A lone lysine, set near the end of a helix and just ahead of an asparagine and a phenylalanine, is the landmark of this site. It belongs to our target, the Na+-translocating membrane potential-generating system MpsC domain-containing protein from Aneurinibacillus migulanus. The binder is a 125-residue nanobody.

Target sequence: MDSALLKYDNLFKRRVTQLYNSVNQEMYGVGVRKQQIDVLEDKIVIYGEHKRVPGLTFLQGKFDDLTVHVHAALIKEFKSRLKEQMEKNFGLKVFAILKDYDPETELAVTVIHFESQ

Starting nanobody: QVQLVESGGGSVQAGGSLRLSCAASGNVDSLVAMGWFRQGPGKEREGVASIGIFSGRTYYTDSVKGRFTISQDNAKNTIYLQMNSLKPEDTAMYFCAGRKLDLDTNTPRNVFDYWGRGTQVTVSS

A model of the two together, with the target as the first chain:
């Protein structure tokens, strides 16, 4: 692997990490731990862990239907904000964002699909 | 903390070509995008072309599409603007601009943080 390309890829990953963590902090109020980023030709895969939204922890078992709707709404808003920020900062055209979060394990995955130019 | 220096401006007749260069120095690793803006006599400054440093994706204002090409040389931290089929309307001061990562969700996409002093392009008929 060309060392100049490796440095460039690592710099990009660092900038993506900063952006992702900023959106995550804004939306969930918590930081991301154990983060890993894979950059592919037409997508970025972001793995990580973060704590549950503190307020929602107390609703478990009492308002399960409402909690499901709140989680879905947060994911929808997260995708919208992340898309906007990726396009603004990097000039990428984001085709789709897939995101899931498992509250039991606190694992998160985000896949950002972008169009080739 | 980033310095931008334009070069390559000058005078040409309509139909001619010029190539502008903009070299970035200082904290260049902070840049995520660079571009060219211009301001003609009695006009407001307008965006001409931009390029994403990591994506390589380019954007052009409509009046220059097909005539101007923005490109980058990341090893030299330099962008270029190849201007072909020049018209008198292209006469302007051309500015290089750079943008750093901006985490503020309220800042518009077209706000650039760093600016060069500009280089004059004059196209005579």
């Amino acid at each position: 692997m060309d060392s100049a390309l490796l440095k460039y890829d690592n710099l990009f990953k660092r900038r993506v990490t900063q952006l992702y963590n900023s959106v995550n902090q804004e939306m969930y109020g918590v930081g991301v731990r154990k983060q890993q980023i894979d950059v592919l030709e037409d997508k970025i895969v972001i793995y990580g862990e973060h704590k549950r939204v503190p307020g929602l922890t107390f609703l478990q078992g009492k308002f399960d239907d409402l909690t499901v709707h709140v989680h879905a709404a947060l994911i929808k808003e997260f995708k919208s904000r992340l898309k906007e920020q990726m396009e603004k900062n990097f000039g990428l055209k984001v085709f789709a964002i897939l995101k899931d979060y498992d509250p039991e394990t606190e694992l998160a995955v985000t896949v950002i699909h972008f169009e080739s130019q | 903390q980033v310095q931008l220096v334009e070069s390559g401006g000058g005078s040409v007749q309509a139909g001619g070509s010029l190539r502008l260069s903009c070299a970035a120095s200082g904290n260049v690793d902070s840049l995520v995008a660079m571009g060219w803006f211009r301001q003609g006599p009695g006009k407001e400054r307008e965006g001409v072309a931009s390029i994403g440093i990591f994506s390589g994706r380019t954007y052009y204002t409509d009046s220059v599409k097909g005539r101007f090409t923005i490109s980058q040389d990341n090893a030299k931290n330099t962008i270029y603007l190849q201007m072909n089929s020049l018209k008198p309307e292209d006469t302007a001061m051309y500015f290089c601009a750079g943008r750093k990562l901006d985490l503020d969700t309220n800042t518009p996409r077209n706000v650039f943080d760093y600016w060069g002093r500009g280089t004059q392009v004059t196209v005579s008929s």

Every structure and binding outcome here is predicted, and none is measured. Residues are numbered sequentially along each chain, without an antibody scheme.

At the start, the nanobody's CDR2 loop rests F54 against the target's Y8, L11, F12, R15 and F90. Its CDR3 loop lays L101 and L103 along the helix carrying target R15 through S22, and makes backbone hydrogen bonds to that lysine, K88. This design is the current lead, and every change is made on the nanobody.

The first candidate, G56→R + D102→N, is predicted to perform on par with the current lead. Position 56 in CDR2 only grazes target Q117 with either residue. In CDR3, neutralizing D102 removes its salt bridge and backbone hydrogen bond to target K88 but keeps the bond to N89. The salt bridge looks dispensable, and neither change is kept.

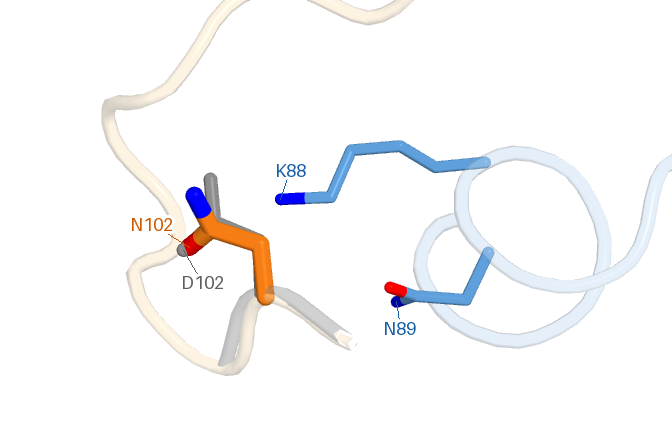
D102→N beside target K88 and N89, with the old side chain in gray, the new one in orange and target residues in blue. Dashes in these pictures mark polar contacts in a single prediction; the text goes by what most predictions agree on, which may be fewer bonds.

What I53→P + L101→P does to predicted binding is weaken it severely. I53 in CDR2 hardly reaches target Y8, whereas L101 sits against R15, Q18, N89 and F90. With both prolines, the nanobody cannot be placed reliably. Proline restricts the backbone and removes its amide hydrogen, so either change could distort its loop.

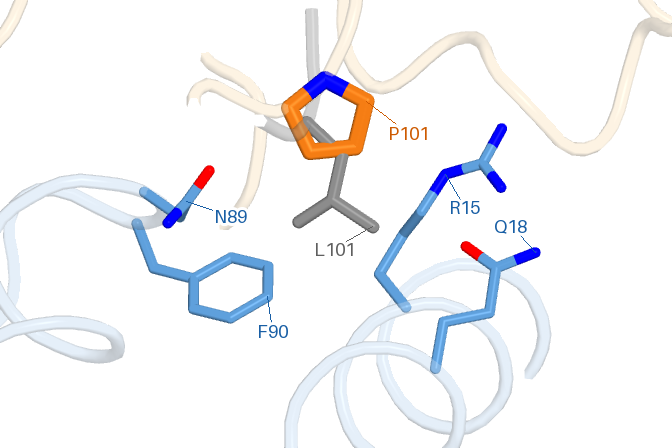
L101→P with target R15, Q18, N89 and F90.

Once F54→W + R109→E is introduced, the nanobody is modelled as a weaker binder. Tryptophan keeps target Y8 and F12, reaches V39, L92 and F114, and hydrogen-bonds to D9, but leaves L11, R15 and F90. In CDR3, glutamate largely loses the arginine's contact with target K88. A shifted ring or the reversed charge could be responsible, and a new salt bridge from binder R57 to target E115 does not compensate.

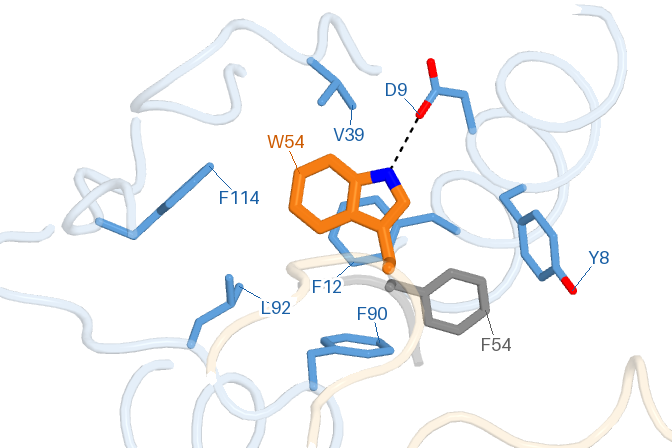
F54→W among target Y8, D9, F12, V39, F90, L92 and F114.

With R99→Y, affinity for the target is expected to fall sharply. R99 in CDR3 only brushes target K88 and N89, yet the tyrosine candidate has no dependable bound arrangement. Such light contacts do not explain the loss; the arginine may help shape its own loop.

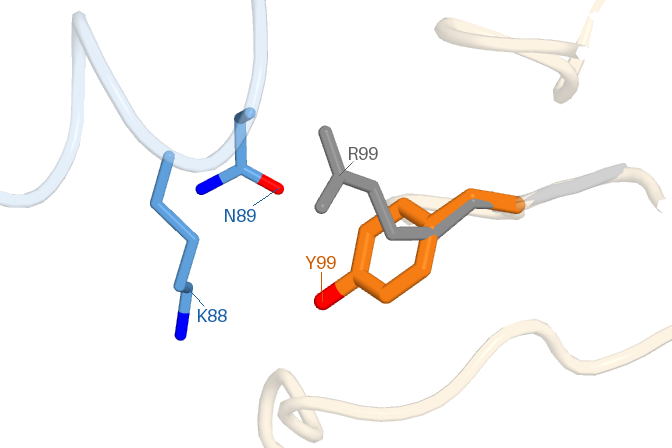
R99→Y laid onto the earlier design's pose, near target K88 and N89.

Relative to the current lead, K100→T + D104→N is predicted to be neutral for binding. CDR3 position 100 stays at the fringe of target N89, and position 104 keeps its hydrogen bond to K88, a backbone interaction that needs no negative charge. Binder D102 and T105 pick up contacts with target Q85 to no evident benefit, so the starting design stays.

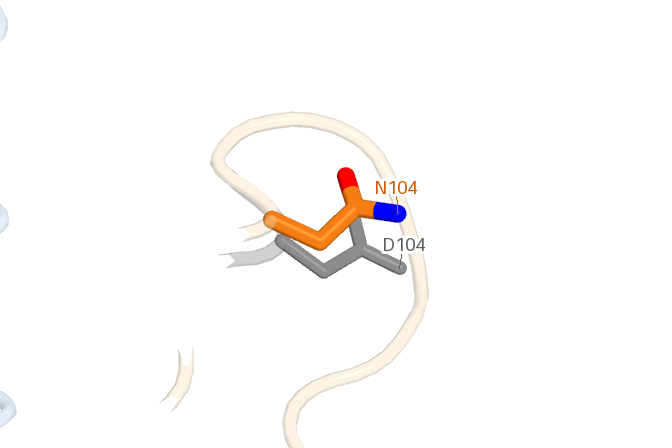
D104→N, with no target residue close enough to be drawn.

Against the target, the L101→F candidate is predicted to perform better than the current lead. Phenylalanine keeps the leucine's contacts with target R15, Q18, N89 and F90 and adds L19. The larger, flat side chain probably fills the space between the two helices more completely. The gain comes despite losses elsewhere, including binder D102's salt bridge to target K88. This candidate becomes the current lead.

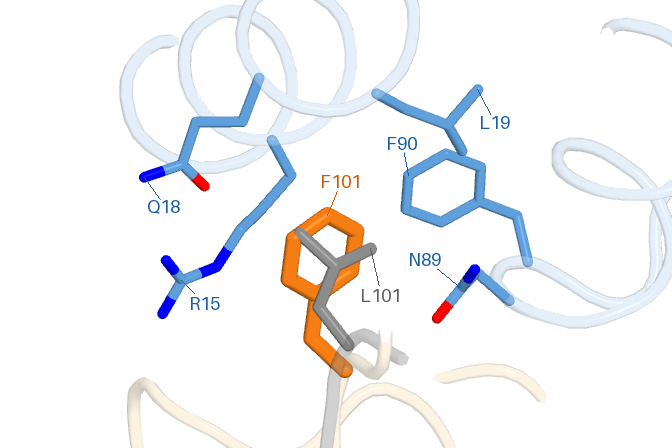
L101→F with target R15, Q18, L19, N89 and F90.

The computed effect of L103→K + D104→W is to weaken binding greatly. Beforehand, L103 lies against target L19 and S22, and the D104 backbone bonds to K88. Afterward, no trustworthy placement emerges. Putting a charge against a leucine could be costly, as could crowding the loop with tryptophan, and this pair cannot separate the two.

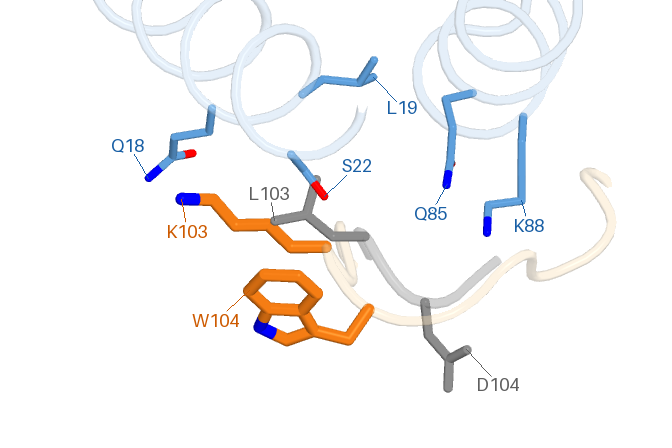
L103→K + D104→W laid onto the earlier design's pose, with target Q18, L19, S22, Q85 and K88.

Once S30→R + F101→L is in place, the nanobody becomes a weaker binder in the prediction. CDR1 position 30 skims target R15 either way, while the restored leucine loses R15 and L19. Binder D29 also loses a salt bridge to target K7, and framework N77 a hydrogen bond to target Y8. This fits the earlier preference for phenylalanine, though R30 may contribute.

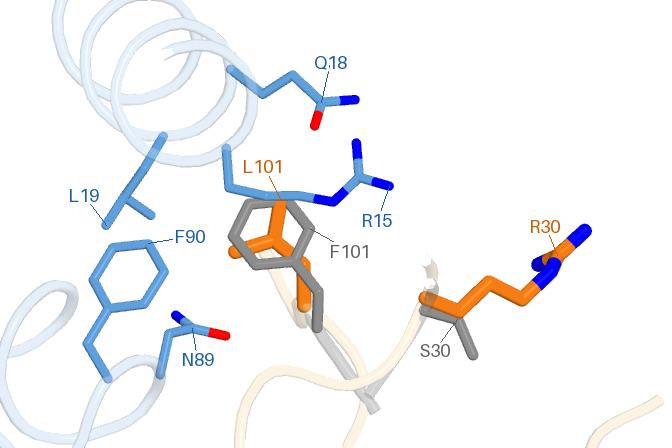
S30→R + F101→L with target R15, Q18, L19, N89 and F90.

With T58→N + F101→S, predicted affinity drops steeply. In the current lead, T58 in CDR2 bonds through its backbone to target Q117, and F101 spans the two helices. The candidate cannot be positioned with any certainty. Replacing a large hydrophobic ring with a small polar group seems the likelier cause, though it is not tested alone.

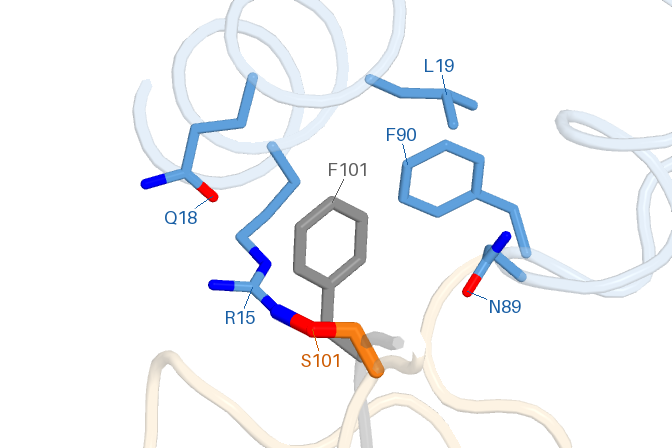
F101→S with target R15, Q18, L19, N89 and F90.

F54→I + T58→I is expected to be detrimental to binding, relative to the current lead. Isoleucine at 54 holds on to target L11 and F12 but loses the aromatic Y8 and F90, while position 58 keeps its backbone bond to Q117. Binder D29 and N77 also lose contacts with the target's first helix. Hydrophobicity alone may be insufficient at 54 without the reach of a ring.

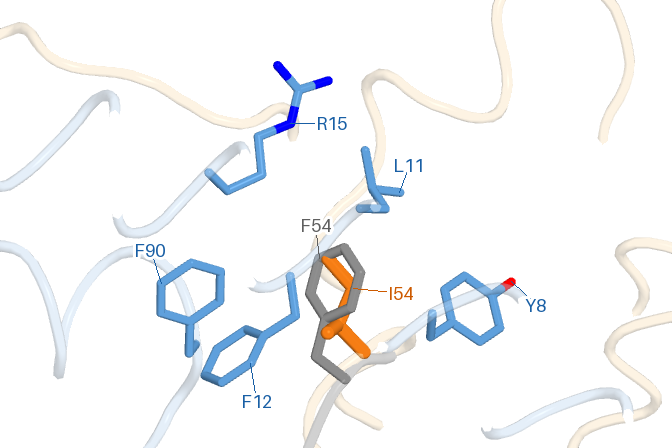
F54→I with target Y8, L11, F12, R15 and F90.

The G52→F candidate is predicted to perform far worse than the current lead. This CDR2 glycine has no lasting contact with the target, and with phenylalanine there is no convincing complex to inspect. The loop, in this particular sequence, may be unable to accommodate the ring.

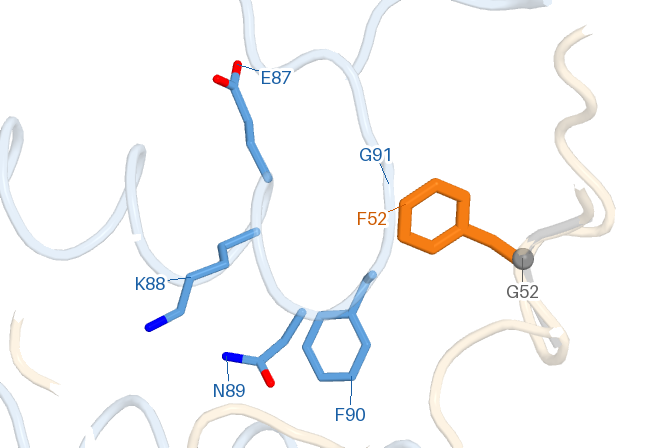
G52→F laid onto the earlier design's pose, with target E87, K88, N89, F90 and G91.

What R99→H + D102→P does to modelled binding is weaken it drastically. In the current lead, R99 hydrogen-bonds to the backbone of target K88, and the D102 backbone bonds to N89. Both bonds disappear, plausibly because histidine is too short and proline constrains the loop. Binder L103 also moves off target L19 toward K88 and N89, suggesting a displaced CDR3.

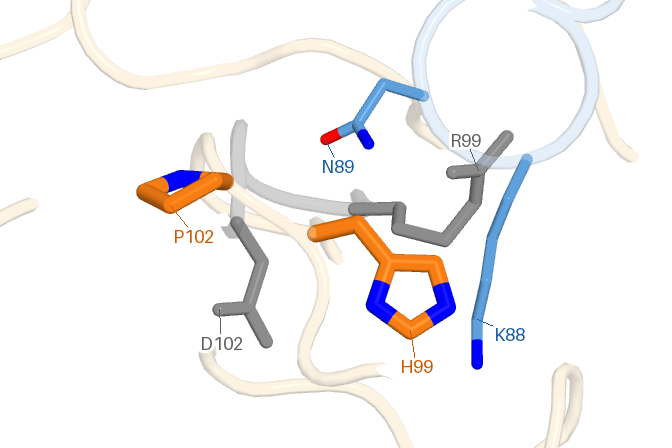
R99→H + D102→P with target K88 and N89.

Once S55→T + T105→Y is introduced, the nanobody is predicted to bind more tightly. In CDR2, serine's hydrogen bond to the target F90 backbone gives way to threonine nestling against F90 and L92. In CDR3, T105 scarcely meets the target, but tyrosine lies across R81, E84 and Q85 and adds a backbone hydrogen bond to K88. Binder R109 also gains a salt bridge to target E84. Broader packing at either position could explain the gain, and both changes join F101 in the current lead.

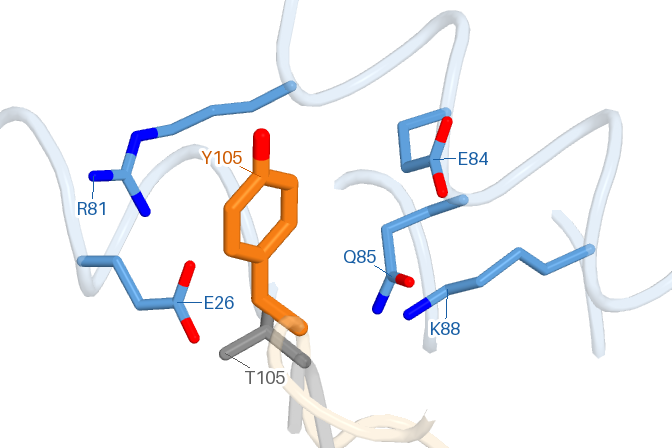
T105→Y with target E26, R81, E84, Q85 and K88.

With S30→D + G52→F, affinity is expected to stay put. Aspartate turns a glancing contact with target R15 into a salt bridge, and F52 settles against N89, F90 and G91. In exchange, binder R99 loses its bond to target K88 and sits near that lysine's positive charge, F101 loses target F90, and Y105 loses target Q85. Gains and losses appear to cancel, and neither change is kept.

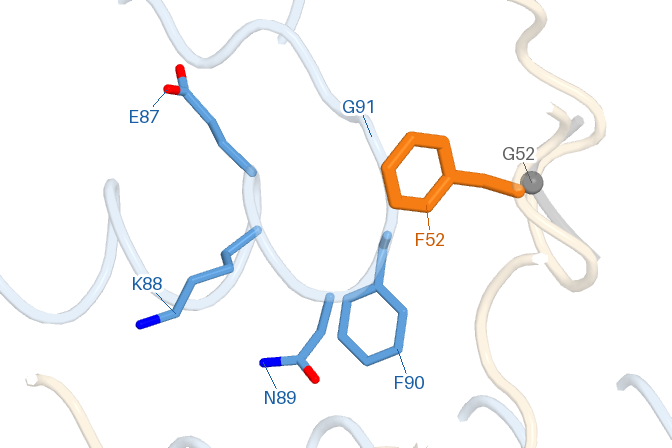
G52→F with target E87, K88, N89, F90 and G91.

G52→F alone is computed to be neutral relative to the current lead. The ring again meets target N89, F90 and G91, with the same costs to binder R99 and F101, so the D30 salt bridge apparently adds little. This change was severely harmful in the prediction made before S55→T + T105→Y, which suggests that tolerance for it depends on the rest of the interface. Glycine stays.

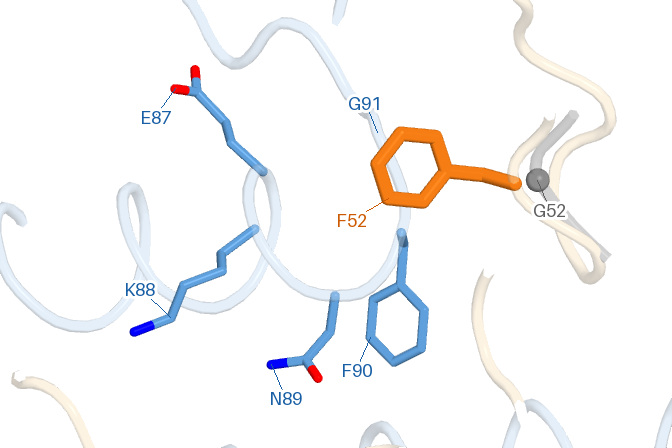
G52→F beside target E87, K88, N89, F90 and G91.

The best design overall carries S55→T + L101→F + T105→Y. It is predicted to bind far better than the start, with a confidently modelled interface.

Final nanobody: QVQLVESGGGSVQAGGSLRLSCAASGNVDSLVAMGWFRQGPGKEREGVASIGIFTGRTYYTDSVKGRFTISQDNAKNTIYLQMNSLKPEDTAMYFCAGRKFDLDYNTPRNVFDYWGRGTQVTVSS

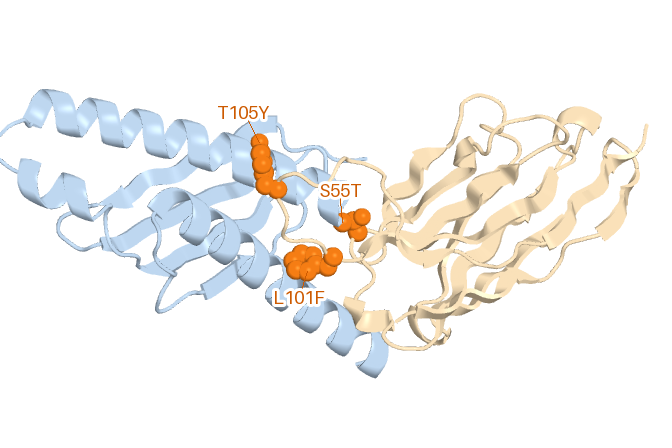
The whole final complex, with the target in pale blue, the binder in pale orange and side chains that differ from the start as orange spheres.

For this target, the predictions favor two phenylalanines around target F90: binder F54, which also covers Y8, L11, F12 and R15, and binder F101, which also covers R15, Q18, L19 and N89. They favor T55 and Y105 as a pair, a small branched side chain against target F90 and L92 and a broad aromatic one over R81, E84 and Q85. Binder L103 supplies a hydrophobic partner for target L19, while R99 and the CDR3 backbone hydrogen-bond to target K88 and N89, and R109 pairs with the acidic E84 and E87.

Salt bridges from binder positions 30 and 102 seem to matter little, and bulk at 52 is neutral at best. The predictions argue against replacing R99 with a ring or shrinking F101. On the evidence of paired changes, they also discourage prolines in these loops, tryptophan or isoleucine at 54, glutamate at 109, and lysine at 103 alongside tryptophan at 104.